# Reading a Binder Interface on an SRPBCC Domain, Mutation by Mutation

## The chemical problem

The target is an SRPBCC domain-containing protein from Arthrobacter. The binder is a 67-residue minibinder whose two helices and N-terminal loop lie across several of the target's strands.

This surface is mixed. Target residues Leu61, Leu68, Val83 and Ile89 offer greasy patches, but charged Arg4, Lys67, Arg72 and Glu87 sit among them, and Pro39, His81 and Gly110 line the loops at the edges. A binder must cover the greasy parts without leaving the charges poorly matched.

Nothing here has been tested at the bench: the structures and every effect on binding are a model's predictions.

Target sequence: MTDRIHLSGRARCSPQVLWHTLVDNRAAWWPDMDFAPHPGAPLQERWMEDGVEHISRGTVLAVAPEKLLSFRWTAPDWEAHTVVSFELIPADDDGGGSGGATDVAVTESGFSGLKSGPELSEAHREGWAFHLANLIEQAEK

Starting binder sequence: KGKIKFGAMSDEEILSIFQSIVEALKNSGGAKAAVDEAYDYFALIFDEDDFSPELKEKIKKFAKELQ

Folding the sequences together gives this model.
Amino acid sequence: MTDRIHLSGRARCSPQVLWHTLVDNRAAWWPDMDFAPHPGAPLQERWMEDGVEHISRGTVLAVAPEKLLSFRWTAPDWEAHTVVSFELIPADDDGGGSGGATDVAVTESGFSGLKSGPELSEAHREGWAFHLANLIEQAEK
Amino acid sequence: KGKIKFGAMSDEEILSIFQSIVEALKNSGGAKAAVDEAYDYFALIFDEDDFSPELKEKIKKFAKELQ
Repeated sequence: MTDRIHLSGRARCSPQVLWHTLVDNRAAWWPDMDFAPHPGAPLQERWMEDGVEHISRGTVLAVAPEKLLSFRWTAPDWEAHTVVSFELIPADDDGGGSGGATDVAVTESGFSGLKSGPELSEAHREGWAFHLANLIEQAEK
Repeated sequence: KGKIKFGAMSDEEILSIFQSIVEALKNSGGAKAAVDEAYDYFALIFDEDDFSPELKEKIKKFAKELQ
């Protein structure tokens, strides 16, 4: 059983632009997710699949502008929370042309505390691949 | 392995993150529970081998002063 997910990519933009996209312009790439970027803020993701509503709820844990966003979340049938972190790292790309480049990584940990951990980890990996690609695409616009 | 590396973050920034997590969680479960959860969060996210002894002591001191 894999206890964690770790995916990364590179956006051809500055850490400032990527951060804005991640937290301030989130509706453009992750419209189902709602939170304010403050420690302690409630977090909710709500989406529909085949007429069934899926709701995840959590709390924003860490906000280090242009560097780290972390939150924990759970769902009604989960036995525990998992923890999600987005890390932004300035990248050395093409001599730092206009806008620069930034590596971004998303990590989710804690699936070993869940009965359906292996299935959830598999599904969440696919979901993060989708979200990460959309984040980068949006940030590069 | 797989934990986030914060080579660009100072000891002061890392301490500030711990403090923010405690404050974020304190309102829902009290200071002791919030500290316990913040340590659990740090263990999931950070590699403690990257922390200086001084940083570890500052975190411990903050946690004790809250309780």

In the starting design, helix 1 sets Ile21 and Leu25 against the target's Leu61, and Ser20 and Ala24 against its Pro39. Binder Glu13 forms a salt bridge with target Lys67. On helix 2, Glu37 pairs with target Arg72, while Tyr41, Leu44 and Ile45 cover target Val83. In the loop, Phe6 reaches target Leu68 and Glu87, and Met9 lies along Lys67. This design is the first template, and each variant is compared with the template of its moment.

## Ile17Met and Ala24Thr

This variant carries two helix 1 mutations, Ile17Met and Ala24Thr, and is computed to be unfavorable. In the template, Ile17 lightly touches target Ala62, Ala64 and Leu68, while Ala24 sits against Pro39. The model settles on no reliable placement for the variant, so its new contacts cannot be read. Threonine is larger and more polar than alanine, which may suit the spot by Pro39 less well, but the two effects cannot be separated. The template stays.

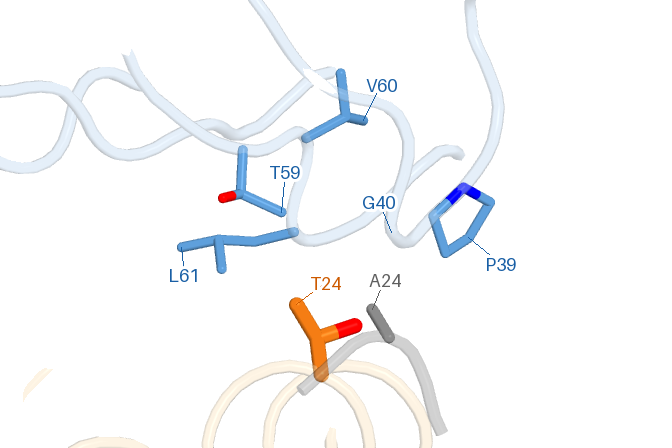
Close-up of Ala24Thr, with the old side chain in gray, the new one in orange and target residues Pro39, Gly40, Thr59, Val60 and Leu61 in blue. Dashes in these pictures mark polar contacts in a single prediction; some don't hold up in repeat predictions, and the text doesn't count them.

## Glu13Lys and Leu44Glu

With Glu13Lys on helix 1 and Leu44Glu on helix 2, the variant is expected to reduce affinity. Glu13 had paired with target Lys67, and Leu44 had covered target Val83 and Ser109. Again no dependable pose emerges. A likely reason is charge: one mutation sets lysine opposite lysine, and the other puts an acid where a greasy side chain met valine. Which matters more is unknown, and the template is unchanged.

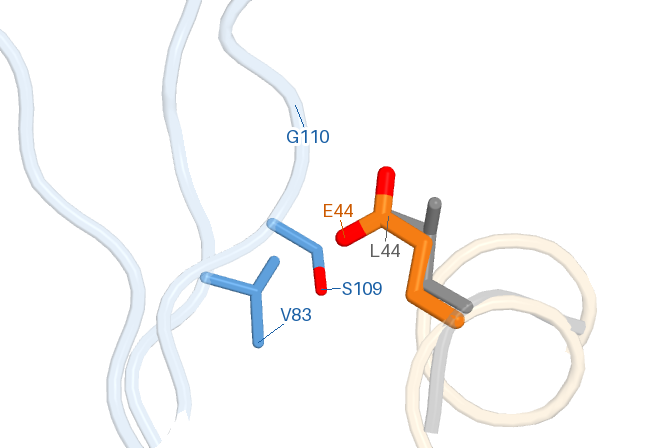
Close-up of Leu44Glu, laid onto the earlier design's pose, with target residues Val83, Ser109 and Gly110.

## Gly2Asp

A single loop mutation, Gly2Asp, makes no real difference by the model. Gly2 has no steady contact with the target, and Asp2 only grazes target Arg4 and His6. Opposite charges could attract here, but so slight a contact probably adds little. The template does not change.

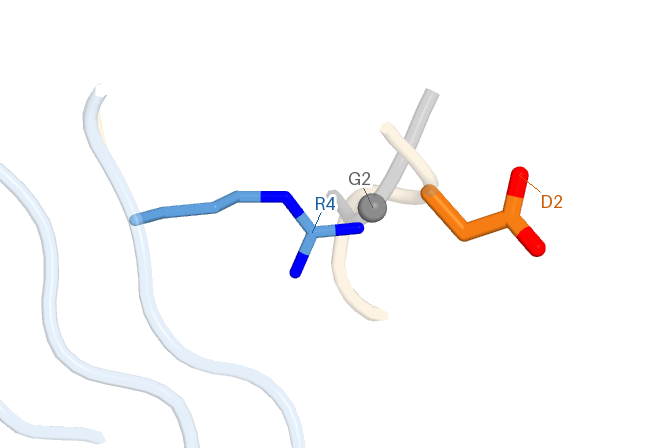
Close-up of Gly2Asp, with target residue Arg4.

## Ile17Leu and Ser20Phe

Ile17Leu and Ser20Phe, both on helix 1, together bring a large predicted loss. Ile17 made light contact with target Ala62, Ala64 and Leu68, and Ser20 lay against Pro39. The variant has no trustworthy pose to inspect. Phenylalanine is far bulkier than serine, so crowding near Pro39 is a plausible cause, though the pairing leaves Ile17Leu's share open. The template is kept.

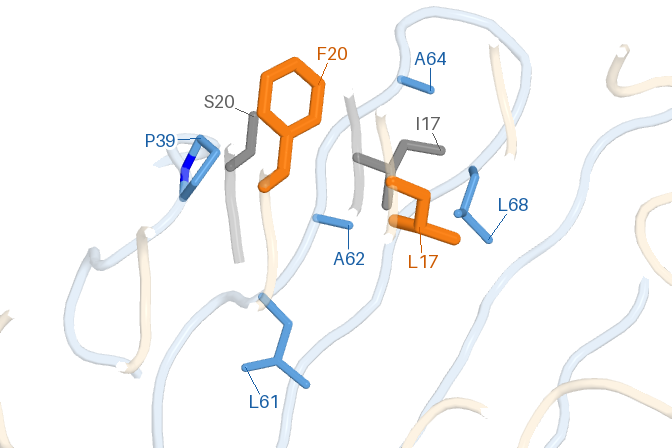
Close-up of Ile17Leu and Ser20Phe, with target residues Pro39, Leu61, Ala62, Ala64 and Leu68.

## Ile21Gln and Leu44Ile

Here Ile21Gln on helix 1 joins Leu44Ile on helix 2, and the variant is computed to be about as favorable as the template. Gln21 gives up Ile21's greasy contact with target Leu61, but its side chain hydrogen-bonds to that residue's backbone. Ile44 keeps Val83 and loses Ser109. Elsewhere, binder Phe46 takes up contact with target Leu68 as Phe6 leaves it. These exchanges may roughly cancel. The template carries on as before.

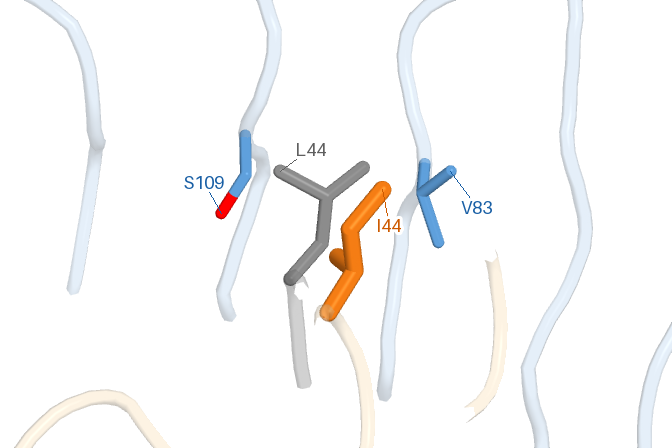
Close-up of Leu44Ile, with target residues Val83 and Ser109.

## Lys5Tyr and Glu13Ala

Lys5Tyr in the loop and Glu13Ala on helix 1 leave predicted affinity essentially where it was. Lys5 had no steady partner, and Tyr5 finds only a glancing contact with target Glu87. Ala13, having no charge, loses the salt bridge with target Lys67. Binder Ile4 gains contact with target Thr107, which may offset part of that loss. The template remains in place.

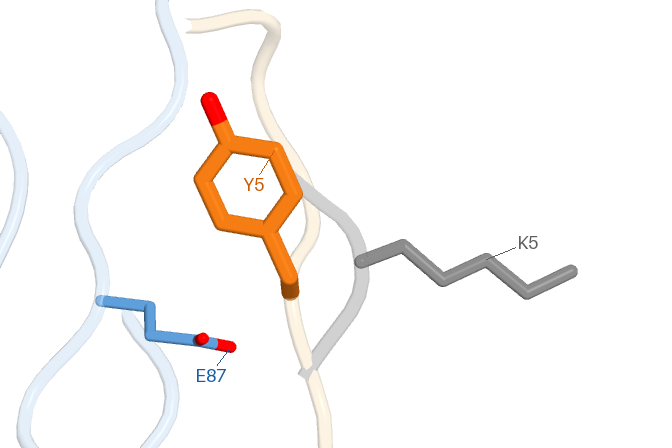
Close-up of Lys5Tyr, with target residue Glu87.

## Lys1Ser and Glu48Val

Lys1Ser, at the start of the chain, and Glu48Val, in a loop near its end, together give a predicted gain. Neither position has a steady target contact before or after, so the contacts do not explain the result, and neither mutation can claim the credit alone. This variant becomes the new template, and Ser1 and Val48 carry forward.

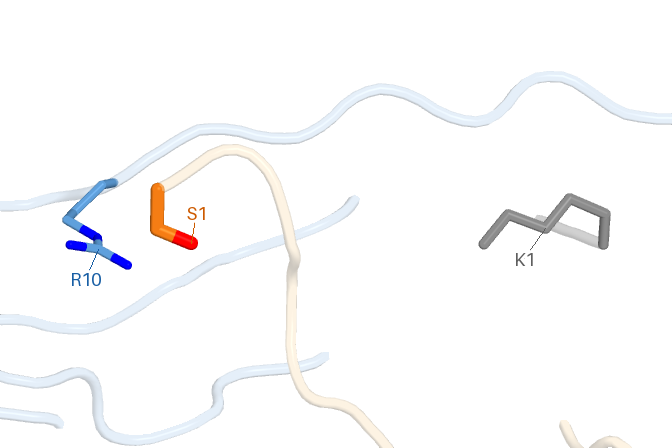
Close-up of Lys1Ser, with the old binder laid onto the new pose and target residue Arg10 drawn.

## Ser20Trp and Ala24Gln

Ser20Trp and Ala24Gln enlarge two neighboring helix 1 positions, and the variant is much less likely to bind, by the model. Trp20 still rests against target Pro39, while Gln24 moves from Pro39 to Gly40. Binder Phe6 gains a backbone hydrogen bond to target Glu87, Ile17 meets Ala62, and Ile45 trades Val83 for Leu61. The contacts alone do not account for so large a loss; added bulk at this edge is one possible reason. The template holds.

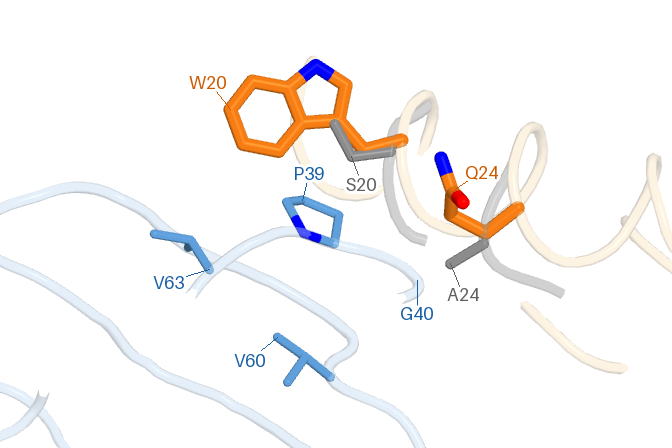
Close-up of Ser20Trp and Ala24Gln, with target residues Pro39, Gly40, Val60 and Val63.

## Ile17Phe

Tested alone, Ile17Phe on helix 1 is computed to be unfavorable. Phe17 in fact makes firmer contact than isoleucine did, touching target Ala62, Leu68 and Ser70, and binder Leu44 gains Gly110. Yet Met9 lets go of target Lys67 and Leu68, and Ile45 lets go of Ser70. The larger aromatic ring may win its own contacts at its neighbors' expense. The template is not replaced.

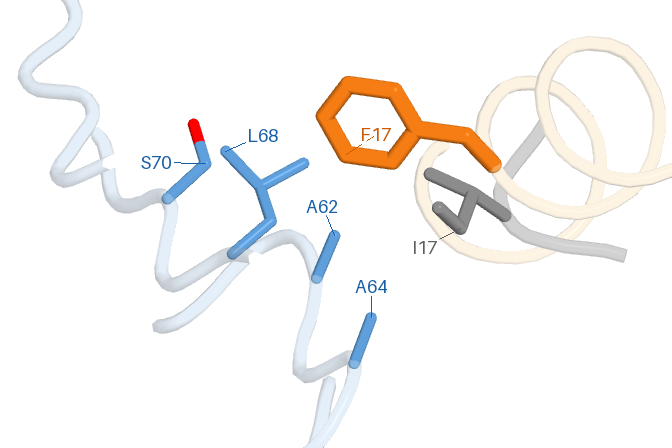
Close-up of Ile17Phe, with target residues Ala62, Ala64, Leu68 and Ser70.

## Lys3Leu and Lys5Leu

Lys3Leu and Lys5Leu, both in the N-terminal loop, are together expected to enhance affinity. Lys3 had no steady contact and Lys5 only brushed target Ile89. Now Leu3 lies against target Leu68 and Glu87, while Leu5 covers Lys67, Glu87 and Ile89 and makes a backbone hydrogen bond to Glu87. Ile4 also gains His6, Ile89 and a backbone hydrogen bond to Glu87, although Phe6 and Met9 lose contacts. Greasy side chains plausibly suit Leu68 and Ile89 better than lysines do. The pair joins the template, with the credit shared.

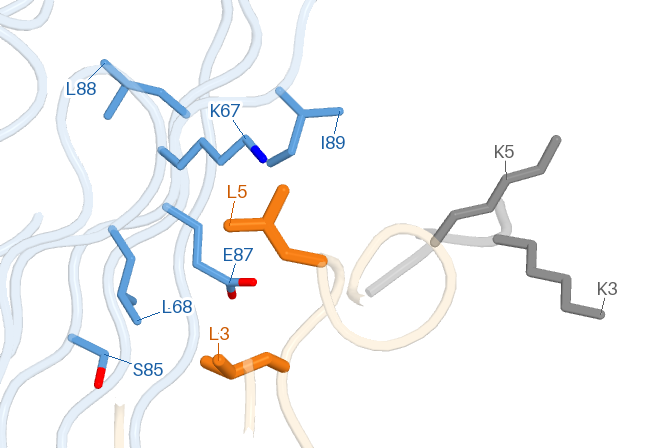
Close-up of Lys3Leu and Lys5Leu, with the old binder laid onto the new pose and target residues including Lys67, Leu68, Glu87 and Ile89.

## Gly2Trp and Ser28Glu

Gly2Trp in the loop and Ser28Glu on helix 1 combine in a variant that is less likely to bind, by the model. Both gain partners: Trp2 lies against target Arg4, Thr107 and Ser109, and Glu28 forms a salt bridge with Arg72 and a hydrogen bond to Thr59. Meanwhile binder Ile4 loses target His6, Leu44 loses Gly110, and Ile45 loses Val83. Tryptophan's size may disturb these neighbors, but the pairing prevents a firm assignment. The template stands.

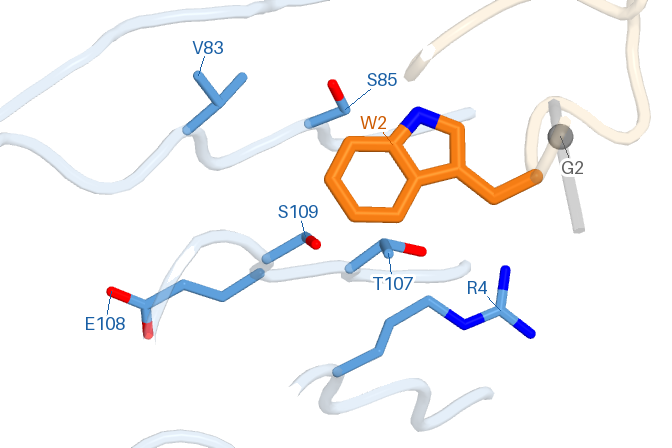
Close-up of Gly2Trp, with target residues including Arg4, Val83, Thr107 and Ser109.

## Glu13Asp and Leu44Val

A large predicted loss follows from Glu13Asp on helix 1 with Leu44Val on helix 2. Asp13 keeps its charge and its salt bridge with target Lys67. Leu44, however, had covered target Val83, Ser109 and Gly110, and Val44 only skims Ser109. The smaller side chain probably leaves this patch underfilled, although Glu13Asp is not ruled out as a contributor. The template is retained.

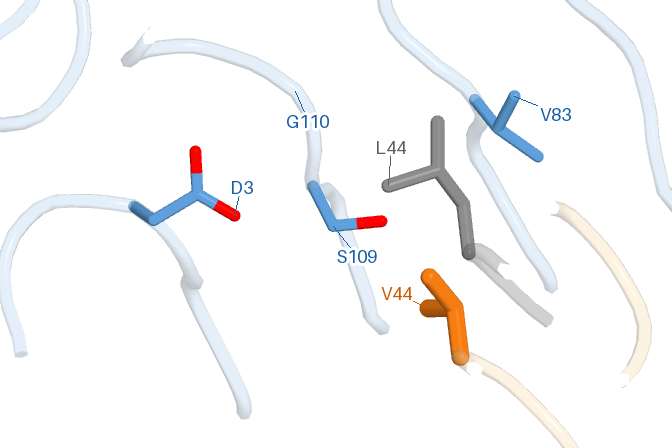
Close-up of Leu44Val, with target residues Asp3, Val83, Ser109 and Gly110.

## Leu3Val and Leu5Glu

Leu3Val and Leu5Glu revisit the N-terminal loop, and the result is computed to be unfavorable. Val3 keeps only a faint touch on target Arg4, and Glu5 only a faint one on Glu87. Ile4 also loses target His6 and its backbone hydrogen bond to Glu87, while Met9 regains Lys67 and Leu68 and Ile45 regains Ser70. Placing an acid near acidic Glu87 is a likely part of the problem, though the mutations come together. The template is unaltered.

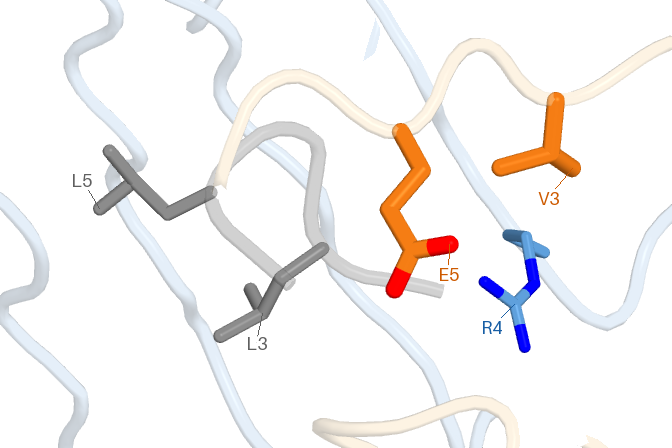
Close-up of Leu3Val and Leu5Glu, with the old binder laid onto the new pose and target residue Arg4 drawn.

## Leu3Pro and Glu13Asp

For Leu3Pro in the loop with Glu13Asp on helix 1, the model expects affinity to be strongly reduced. Pro3 has no steady target contact, and the whole pose shifts. Binder Ile4 loses target His6 and Ile89, and Leu5 loses Lys67. Since Asp13 still pairs with Lys67, the lost greasy contacts in the loop look like the likelier cause, but this variant cannot prove it. The template persists.

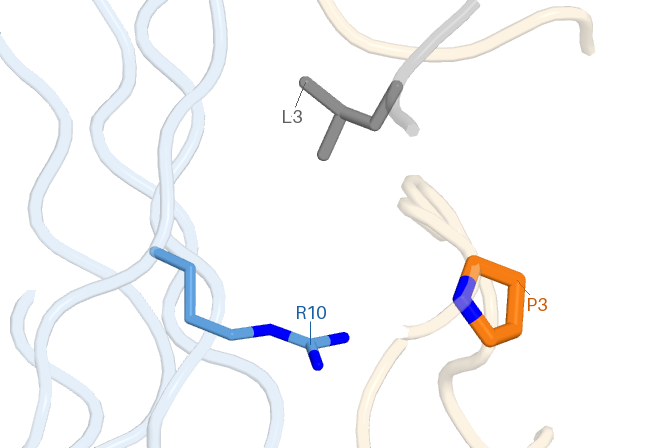
Close-up of Leu3Pro, with the old binder laid onto the new pose and target residue Arg10 drawn.

## Tyr41Asp

Tyr41Asp, a lone mutation on helix 2, yields a predicted gain. Tyr41 touched target Leu61, Arg72, His81 and Val83 and hydrogen-bonded to Arg72. Asp41 still meets Leu61, His81 and Val83, but now forms a salt bridge with Arg72 and a hydrogen bond to His81. Ile17 also gains target Leu68, and Ser20's side chain hydrogen-bonds to Leu61's backbone. A negative charge beside positive Arg72 is the likely advantage. Asp41 enters the template.

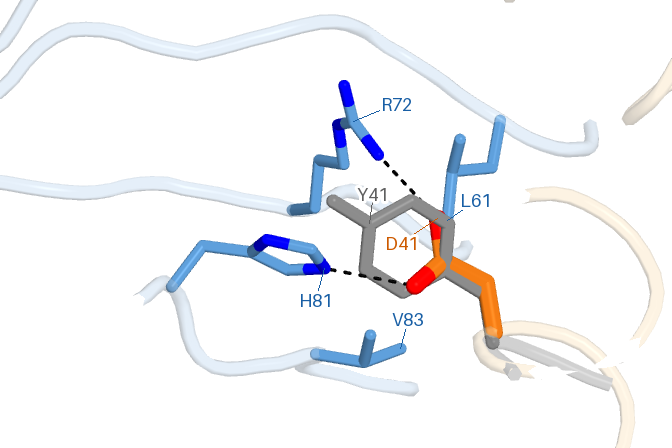
Close-up of Tyr41Asp, with target residues Leu61, Arg72, His81 and Val83.

## Ile45Asn

On the same helix, Ile45Asn alone is computed to be strongly unfavorable. Asn45 still touches target Val83 and gains a hydrogen bond to Ser85, but it gives up Ser70. Leu3 also loses target Leu68, and Ser20 loses its bond to Leu61's backbone. A polar side chain is probably a poor replacement for isoleucine beside Val83, and the new hydrogen bond does not make up for it. The template remains.

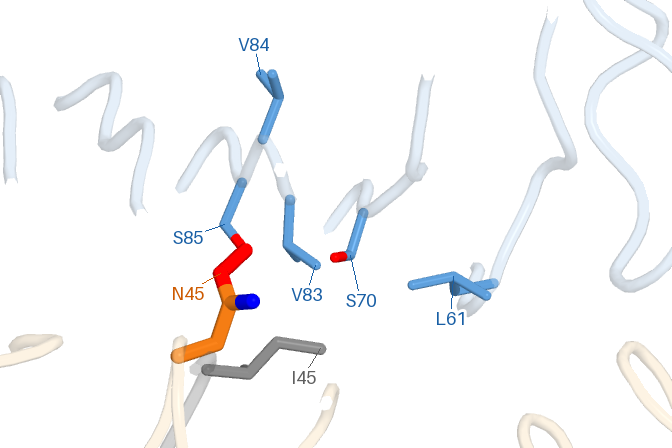
Close-up of Ile45Asn, with target residues Leu61, Ser70, Val83, Val84 and Ser85.

## Leu3Met and Glu13Asp

Leu3Met and Glu13Asp together show no clear change in predicted affinity. Met3 has no steady contact, and the pose shifts, costing Ile4 its Ile89 contact and its backbone hydrogen bond to Glu87, and Leu5 its Lys67 contact. In return, Met9 meets target Lys67 and Leu68, and Ser20 meets Ala62. Asp13 keeps the salt bridge. Gains and losses may balance, and the template is left alone.

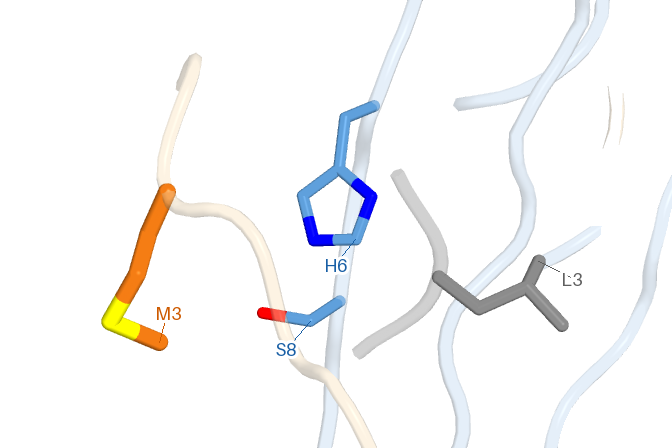
Close-up of Leu3Met, with the old binder laid onto the new pose and target residues His6 and Ser8 drawn.

## Leu3Asn and Ile4Tyr

Leu3Asn and Ile4Tyr, side by side in the loop, come out level with the template in the model. Asn3 and Tyr4 keep only slight contacts, with target Glu87 for both and Ile89 for Tyr4, and Ile4's backbone hydrogen bond to Glu87 disappears. Leu5 and Ile45 now reach target Leu68, and Met9 reaches Lys67. These greasy neighbors may cover for the weakened pair. The template is not displaced.

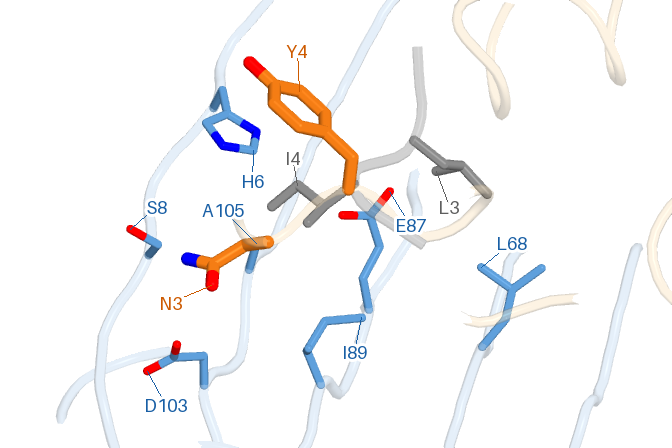
Close-up of Leu3Asn and Ile4Tyr, with target residues including His6, Leu68, Glu87 and Ile89.

## The best design

The best design is the template that gained Asp41. It differs from the start by Lys1Ser, Lys3Leu, Lys5Leu, Tyr41Asp and Glu48Val, and its predicted gain over the start is large.

Final binder sequence: SGLILFGAMSDEEILSIFQSIVEALKNSGGAKAAVDEAYDDFALIFDVDDFSPELKEKIKKFAKELQ

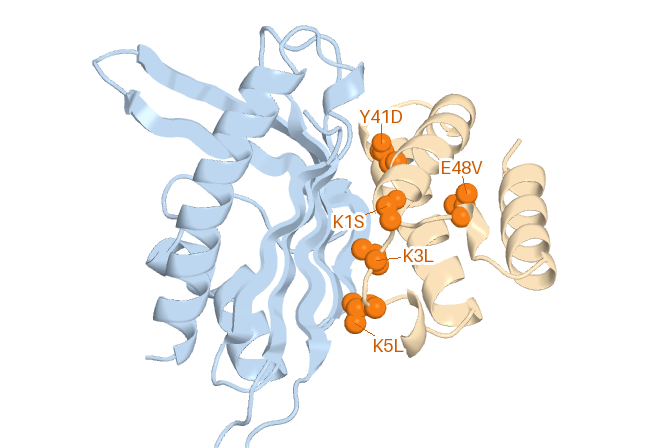
The whole final complex, with the target in pale blue, the binder in pale orange and the side chains that differ from the start as orange spheres.

## What this target wants from a binder

The predictions favor greasy side chains over the target's greasy strands. Ile45, beside Val83 and Ser70, has the clearest support, because asparagine fails there on its own. Leu44 covers Val83, Ser109 and Gly110; isoleucine is tolerated in a pair, while valine and glutamate appear only in losing pairs. Ile17 is best left as isoleucine: phenylalanine alone is unfavorable, and methionine and leucine lose in company. At position 21, contact with Leu61 can apparently be greasy or polar, since glutamine holds level in a pair.

In the N-terminal loop, leucines at 3 and 5 help as a pair, near Leu68, Glu87 and Ile89. Position 3 is flexible, as methionine and asparagine both hold level in pairs, but proline is a poor bet. An acid at position 5, close to Glu87, is also best avoided.

Charge pays where it meets its opposite. Asp41 beside Arg72 and His81 is the best-isolated gain. Glu37 also pairs with Arg72 but is never varied. Glu13's bridge to Lys67 looks useful rather than essential, since alanine is tolerated in a pair; lysine there is a risk.

Finally, the predictions favor small residues at 20 and 24, near Pro39 and Leu61. Every variant that enlarges either one loses, though always with a second mutation. Extra contacts are no guarantee: Ile17Phe and the Gly2Trp pair both gain some and still fare worse.